# A minibinder on the strand and helix of a UPF0102 protein

The surface covered by the binder consisted of a β-strand near the target's C-terminus and the largely nonpolar face of a helix near its N-terminus. The target was the UPF0102 protein SAMEA3545284_00886 from Bacillota, and the binder was a 90-residue minibinder. All structures and binding outcomes here were computer predictions, with nothing measured experimentally.

Target sequence: MNNIRFGRVGEDAAVMLLEAQGYEILDRNYKCSCGEIDIIAVKDAEISFVEVKTRKNSIYGRPCEAVDHRKQRHIRDAAICYLRDVCKRQCVFRRMHFDVIEIVMEHIIDSF

Starting binder: MARKRKRRFRLEAYWYSDGPFDPESLVKAAAALLRVLAKYASGFSPEEFAEAEEELAEALRRARRGGPFSFTFENDDGNELIVRVRFRRL

Backbone model:
Amino acid sequence: MNNIRFGRVGEDAAVMLLEAQGYEILDRNYKCSCGEIDIIAVKDAEISFVEVKTRKNSIYGRPCEAVDHRKQRHIRDAAICYLRDVCKRQCVFRRMHFDVIEIVMEHIIDSF
Amino acid sequence: MARKRKRRFRLEAYWYSDGPFDPESLVKAAAALLRVLAKYASGFSPEEFAEAEEELAEALRRARRGGPFSFTFENDDGNELIVRVRFRRL
Repeated sequence: MNNIRFGRVGEDAAVMLLEAQGYEILDRNYKCSCGEIDIIAVKDAEISFVEVKTRKNSIYGRPCEAVDHRKQRHIRDAAICYLRDVCKRQCVFRRMHFDVIEIVMEHIIDSF
Repeated sequence: MARKRKRRFRLEAYWYSDGPFDPESLVKAAAALLRVLAKYASGFSPEEFAEAEEELAEALRRARRGGPFSFTFENDDGNELIVRVRFRRL
């Protein structure tokens, strides 16, 4: 389990959680010049921009710290880019949300 | 002394949102996490996953609305599947 596979399991879990909640996934790993967004999803005409954080072995689960101010600004800027450049006038949403989904994974394999 | 360690596949989700929380979301979230584990975990048969799903459904019927939820399934070899879900308002 290298870091690439680990991150994909976390993102896949977040996608499956969103789909189970009735969200439609509009995009994954959206990137623009000013930022990036892990998942963009919609439910009931409300669009959500989702950051996925993946951690190993967080048994004492601290409350998710807010994404730092610099990261928050980049996500918001990328959301504006998405709405302007991808959705344009063809997509109308009642509300915009910024969500964080934190996925904690642990995998212990027998040594002998 | 055997140095065997049981295999544990744990998937915990903490969902932070500024939107309203739907108590029924806990049920759907926990089931979704178990399906993720079915895709990536090894050491469990399809029959054992079906059994885990039945036990999860029973555990969810007793779960507290809106509170944290935790579920563990252990097969005959001592391997474990662990699912935890918590929703929090930002």

The binder's first strand paired with the target through backbone hydrogen bonds to V100, E102, V104 and E106, while its first helix lay against the target's helix from V9 to Q21. Each variant carried one replacement in the parent sequence, meaning the best binder found up to that point.

## The N-terminal loop and first strand

Binder R5, in the loop before the strand, rested against target I108. With R5->K, predicted binding was essentially unchanged, and the parent sequence was kept. Lysine only grazed target D110, and binder W15 lost its hydrogen bond to target D99. The I108 contact apparently contributed little.

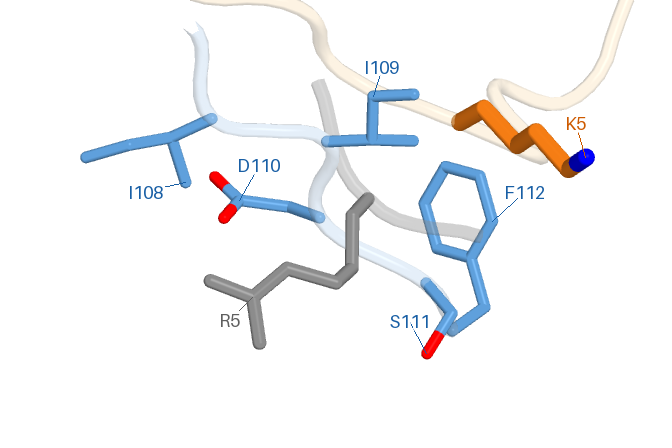
R5->K near target I108 and D110, with the old side chain in gray, the new one in orange and target residues in blue. Dashes in these pictures mark polar contacts in a single prediction; the text follows the consensus of the predictions, so the two can differ.

Within the strand, binder E12 paired its backbone with target V104 and packed against that valine. E12->N was predicted to destabilize the complex severely. No reliable pose emerged, so the cause could only be inferred: asparagine is shorter and less suited to β-strands, and may have disturbed the pairing.

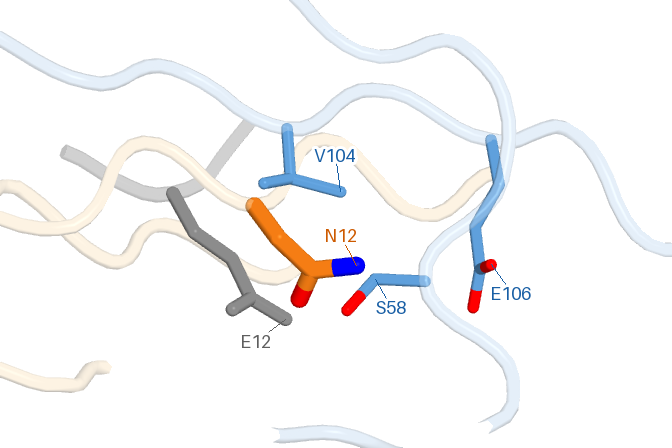
E12->N beside target V104 and E106.

Binder R10 hydrogen-bonded to target N57 and engaged E106 through backbone pairing, packing and a salt bridge. R10->Y came out about level in the prediction and was not adopted. Tyrosine kept the backbone pairing and lay across target V104 and E106, perhaps making up in packing for the lost polar contacts.

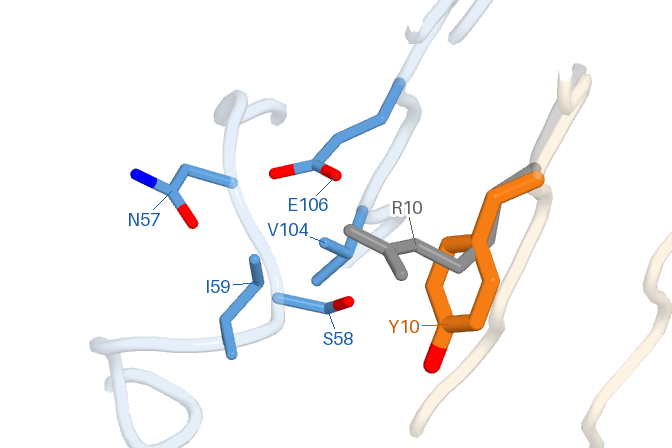
R10->Y with target N57, V104 and E106.

R7->L replaced a strand arginine that only brushed target I109 and D110. The modelled interaction stayed much the same, as did the parent sequence. Leucine packed against I109 and binder R5 reached target S111, but contacts at this fringe seemed to count for little.

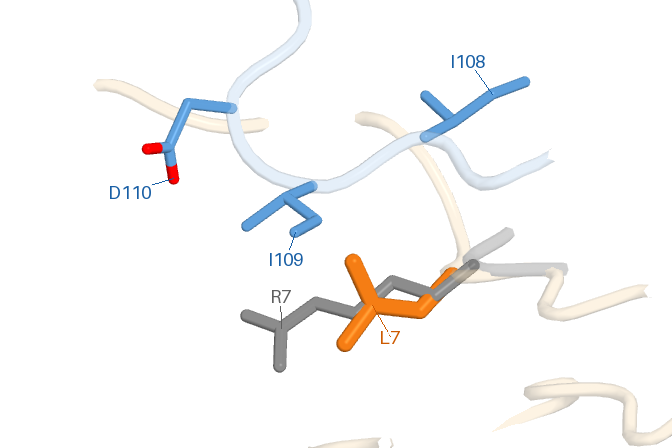
R7->L near target I109 and D110.

Binder L11 sat against target I103 and M105. L11->D was expected to reduce affinity, and it gave no dependable pose. A charged carboxylate was probably a poor partner for these nonpolar side chains.

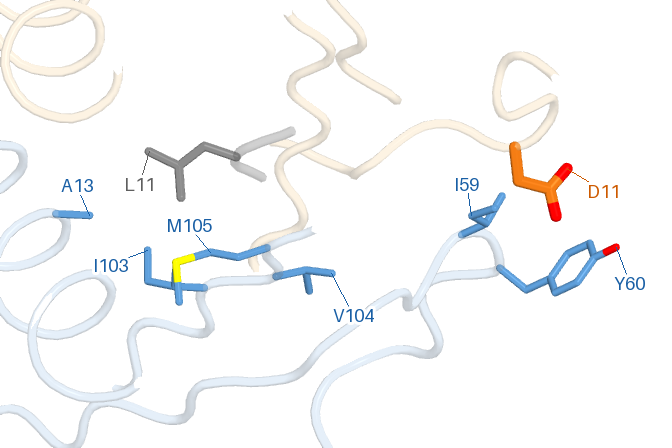
L11->D laid onto the parent's pose, near target I103 and M105.

## The helix and the core of the interface

In the binder's helix, A29 made only glancing contact with target L17 and Q21. A29->I left predicted affinity about where it was and was set aside. Isoleucine packed on both residues, but binder W15 lost contact with target Y23, and binder S25 lost a backbone hydrogen bond to Q21. Gains and losses may have cancelled.

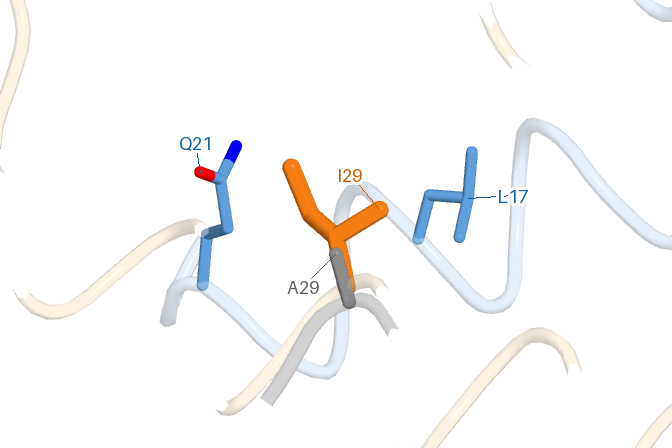
A29->I facing target L17 and Q21.

Back in the strand, binder A13 lightly touched target L17, E102 and I103. The A13->R variant was predicted to bind far worse and could not be placed with confidence. The alanine's sparse contacts had evidently not meant spare room, and a long, charged side chain probably could not fit there.

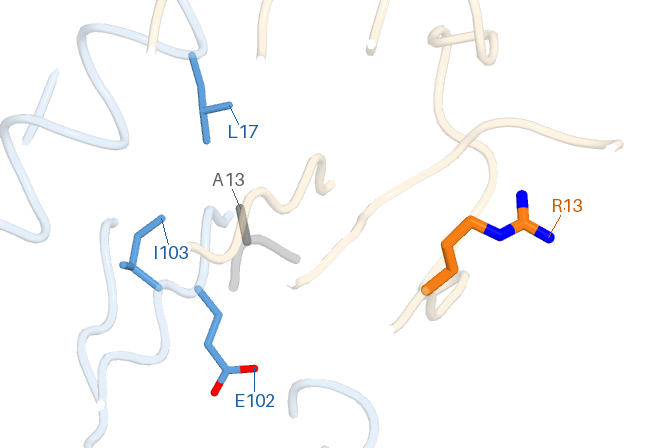
A13->R laid onto the parent's pose, among target L17, E102 and I103.

Binder Y14 paired its backbone with target E102 and leaned on V104. After Y14->P, the modelled interaction became much weaker, with no trustworthy pose. Proline lacks an amide hydrogen and restricts the backbone, so it most likely broke the strand pairing.

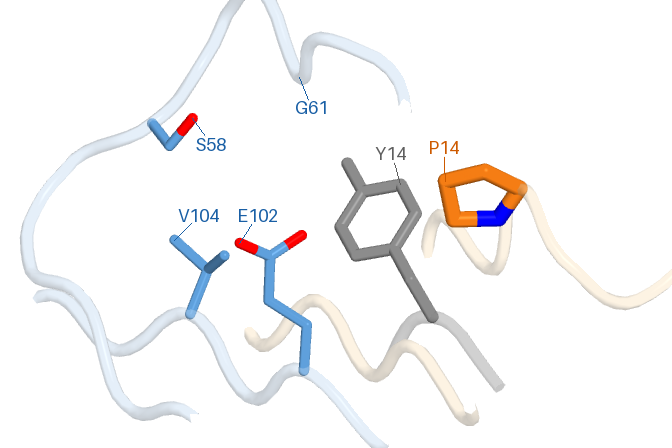
Y14->P laid onto the parent's pose, beside target E102 and V104.

Further along, binder Y16 packed on target C64 and V100, hydrogen-bonded to the C64 backbone and paired with the V100 backbone. Y16->P came out behind in the prediction. The pose shifted, proline settled against target D99, and binder W15, S17 and D18 lost their hydrogen bonds to D99 or H97. New contacts appeared, including a salt bridge from binder R88 to target E102, but apparently could not replace the ring and its backbone pairing.

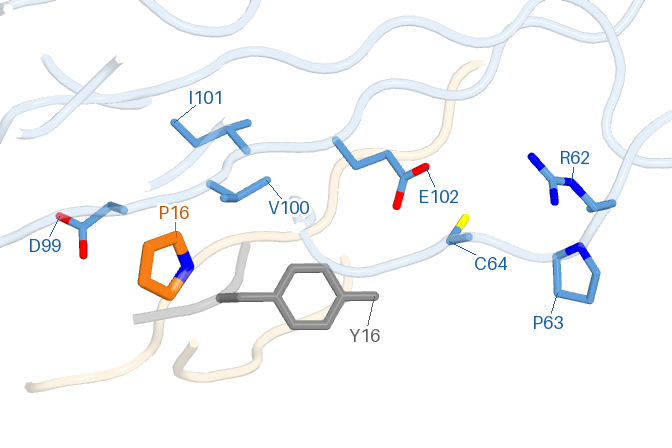
Y16->P with target C64, D99 and V100.

## The N-terminal segment and the patch around target M105

R5->P returned to the loop arginine that rested on target I108. It made no appreciable difference to predicted binding, and the parent sequence remained. Proline, like lysine, just skimmed target D110. Outside the paired strand, its rigid backbone presumably had little to disrupt.

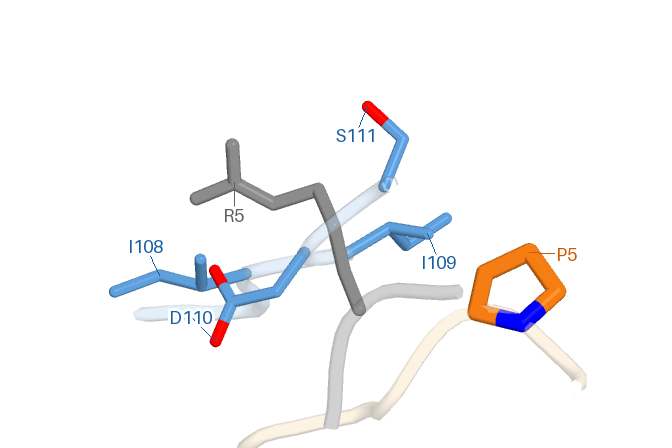
R5->P near target I108 and D110.

L11->F put an aromatic ring in place of the leucine that packed on target I103 and M105. A large loss of affinity was predicted, and the pose was uncertain. Since phenylalanine is also nonpolar, size and shape were the likely problem.

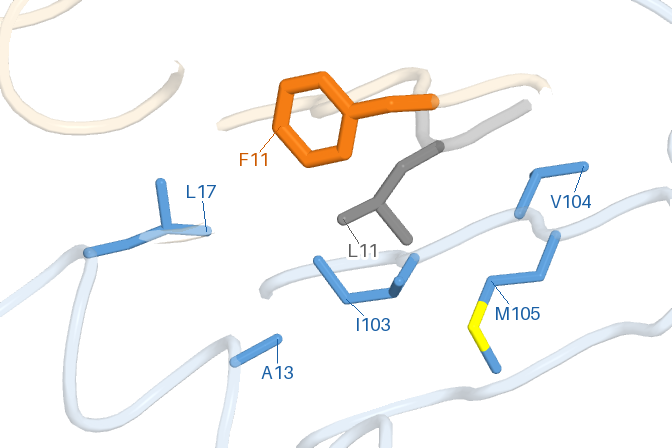
L11->F among target A13, L17, I103 and M105.

L11->Y exchanged the same leucine, between target I103 and M105, for a ring bearing a hydroxyl. This variant also fell far behind in the prediction, without a reliable pose. Together, the replacements at position 11 suggested a snug nonpolar site that accepted neither charge nor aromatic bulk.

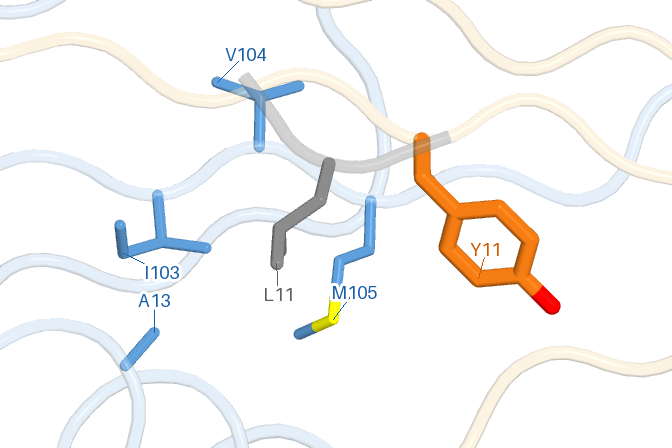
L11->Y beside target A13, I103 and M105.

Nearer the start of the strand, binder F9 lay against target H107. F9->W was predicted to stabilize the complex, and this variant became the parent sequence. Tryptophan kept the H107 contact and also reached target M105. Its broader ring probably covered more surface at a position with room to spare.

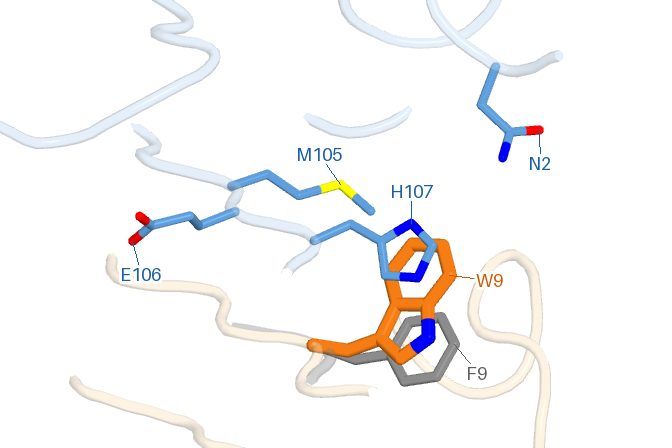
F9->W with target M105 and H107.

## The helix and the C-terminal end of the strand

In the parent sequence carrying W9, helix residue A29 just grazed target L17. A29->T was predicted to bind worse, although threonine packed on L17 and hydrogen-bonded to target Q21. These contacts did not explain the loss. Because the similarly branched isoleucine had been tolerated, partial burial of the hydroxyl was one possible cause.

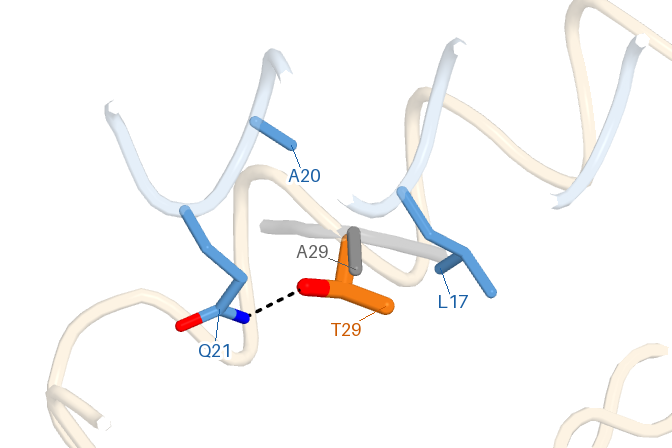
A29->T facing target L17 and Q21.

In the loop after the strand, binder G19 scarcely contacted target H97. With G19->R, the modelled interaction became much stronger, and the replacement joined W9 in the parent sequence. Arginine formed salt bridges with target D44 and E46, hydrogen-bonded to the K43 backbone and packed on E46 and H97. Its length and positive charge apparently recruited an acidic patch beyond glycine's reach, outweighing the lost contact between binder A32 and target M16.

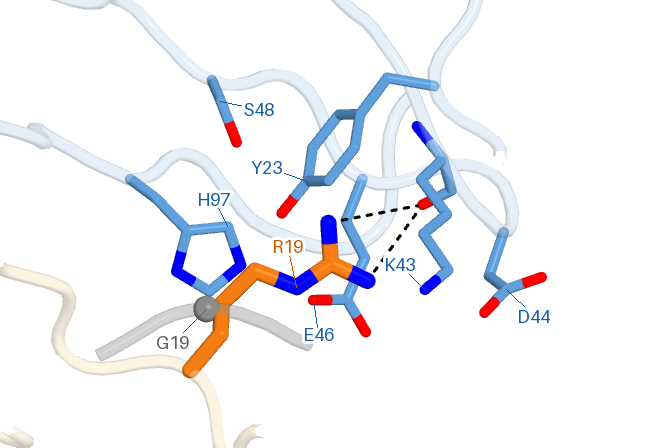
G19->R with target K43, D44, E46 and H97.

Binder Y14 now packed on target E102 and V104, while still pairing with the E102 backbone. Y14->R was expected to leave affinity roughly unchanged and was not carried forward. Arginine kept the pairing and packing at E102 and added a salt bridge to it. Elsewhere, binder K39 formed a salt bridge with target D12, while binder E12 lost its packing on V104. Alongside the proline result, this suggested that the backbone mattered more here than the ring.

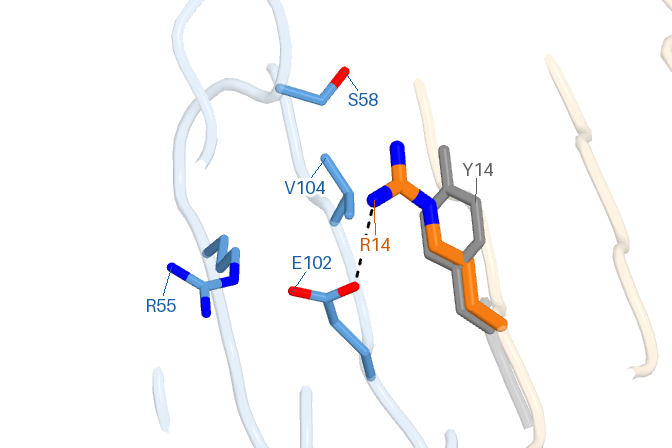
Y14->R beside target E102 and V104.

Loop residue D18 of the binder hydrogen-bonded to target H97 but sat close to the like charge of D99. D18->P was predicted to destabilize the complex. Proline packed on H97, and the salt bridge from binder K39 to target D12 appeared again. Losing the hydrogen bond, or stiffening the loop beside R19, may have cost more than removing the repulsion gained.

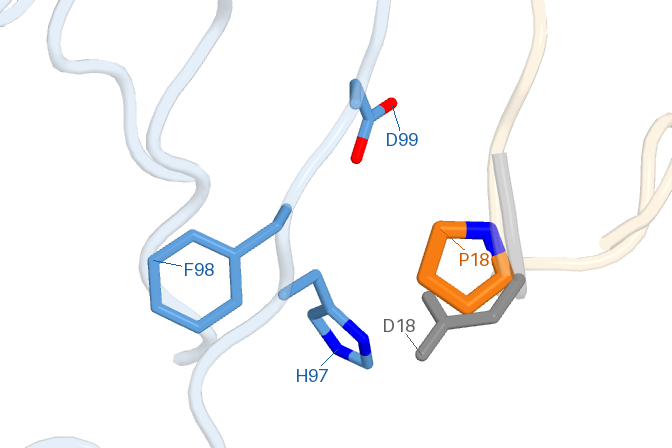
D18->P near target H97 and D99.

Y16->P was then made in the parent sequence containing W9 and R19, where the tyrosine packed on target C64 and V100 and paired with the V100 backbone. The variant came out far behind in the prediction. Proline hardly touched target D99, V100 and I101, binder W15 and S17 lost their hydrogen bonds to D99, and R19 no longer packed on target E46. Despite new contacts with the target's helix, this end of the strand again appeared to come loose.

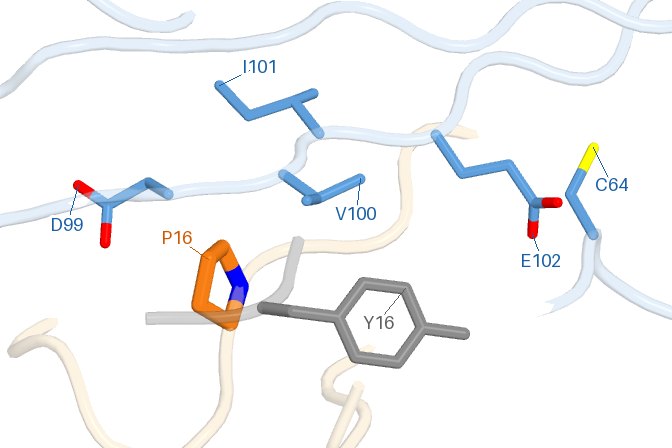
Y16->P with target C64, D99, V100 and I101.

## The complete interface

The best design combined F9->W and G19->R and was predicted to bind far better than the starting binder. Its modelled interface was a confident one, although W9 now packed only on target H107.

Final binder: MARKRKRRWRLEAYWYSDRPFDPESLVKAAAALLRVLAKYASGFSPEEFAEAEEELAEALRRARRGGPFSFTFENDDGNELIVRVRFRRL

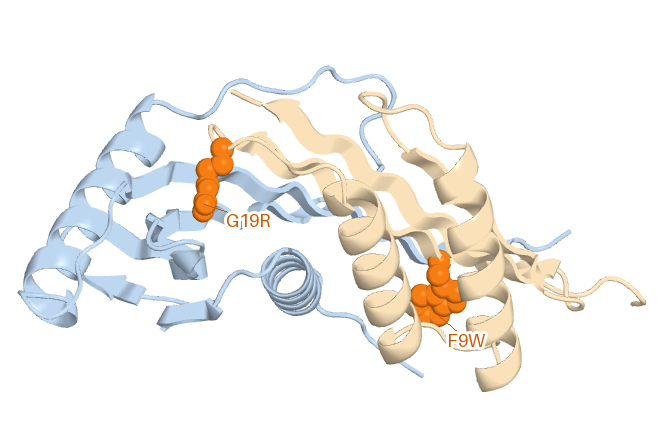
The final complex, with the target in pale blue, the binder in pale orange and the side chains that differ from the start as orange spheres.

The predictions favored a binder with unbroken backbone pairing from positions 10, 12, 14 and 16 to target E106, V104, E102 and V100. Side chains could vary somewhat at 10 and 14, whereas glutamate was preferred to asparagine at 12. The core suited leucine at 11 and a small alanine at 13. Binder W15 and the helix residues A32, L33, V36 and Y40 covered the target's helix throughout, though they were never varied.

At the flanks, the predictions favored a large aromatic at 9 against target H107, a hydrogen-bonding aspartate at 18, and a long, positive side chain at 19 reaching target D44 and E46. The replacements tried at 5 and 7 mattered little. Those to avoid were proline at 14, 16 or 18, aspartate or an aromatic ring at 11, asparagine at 12, arginine at 13 and threonine at 29.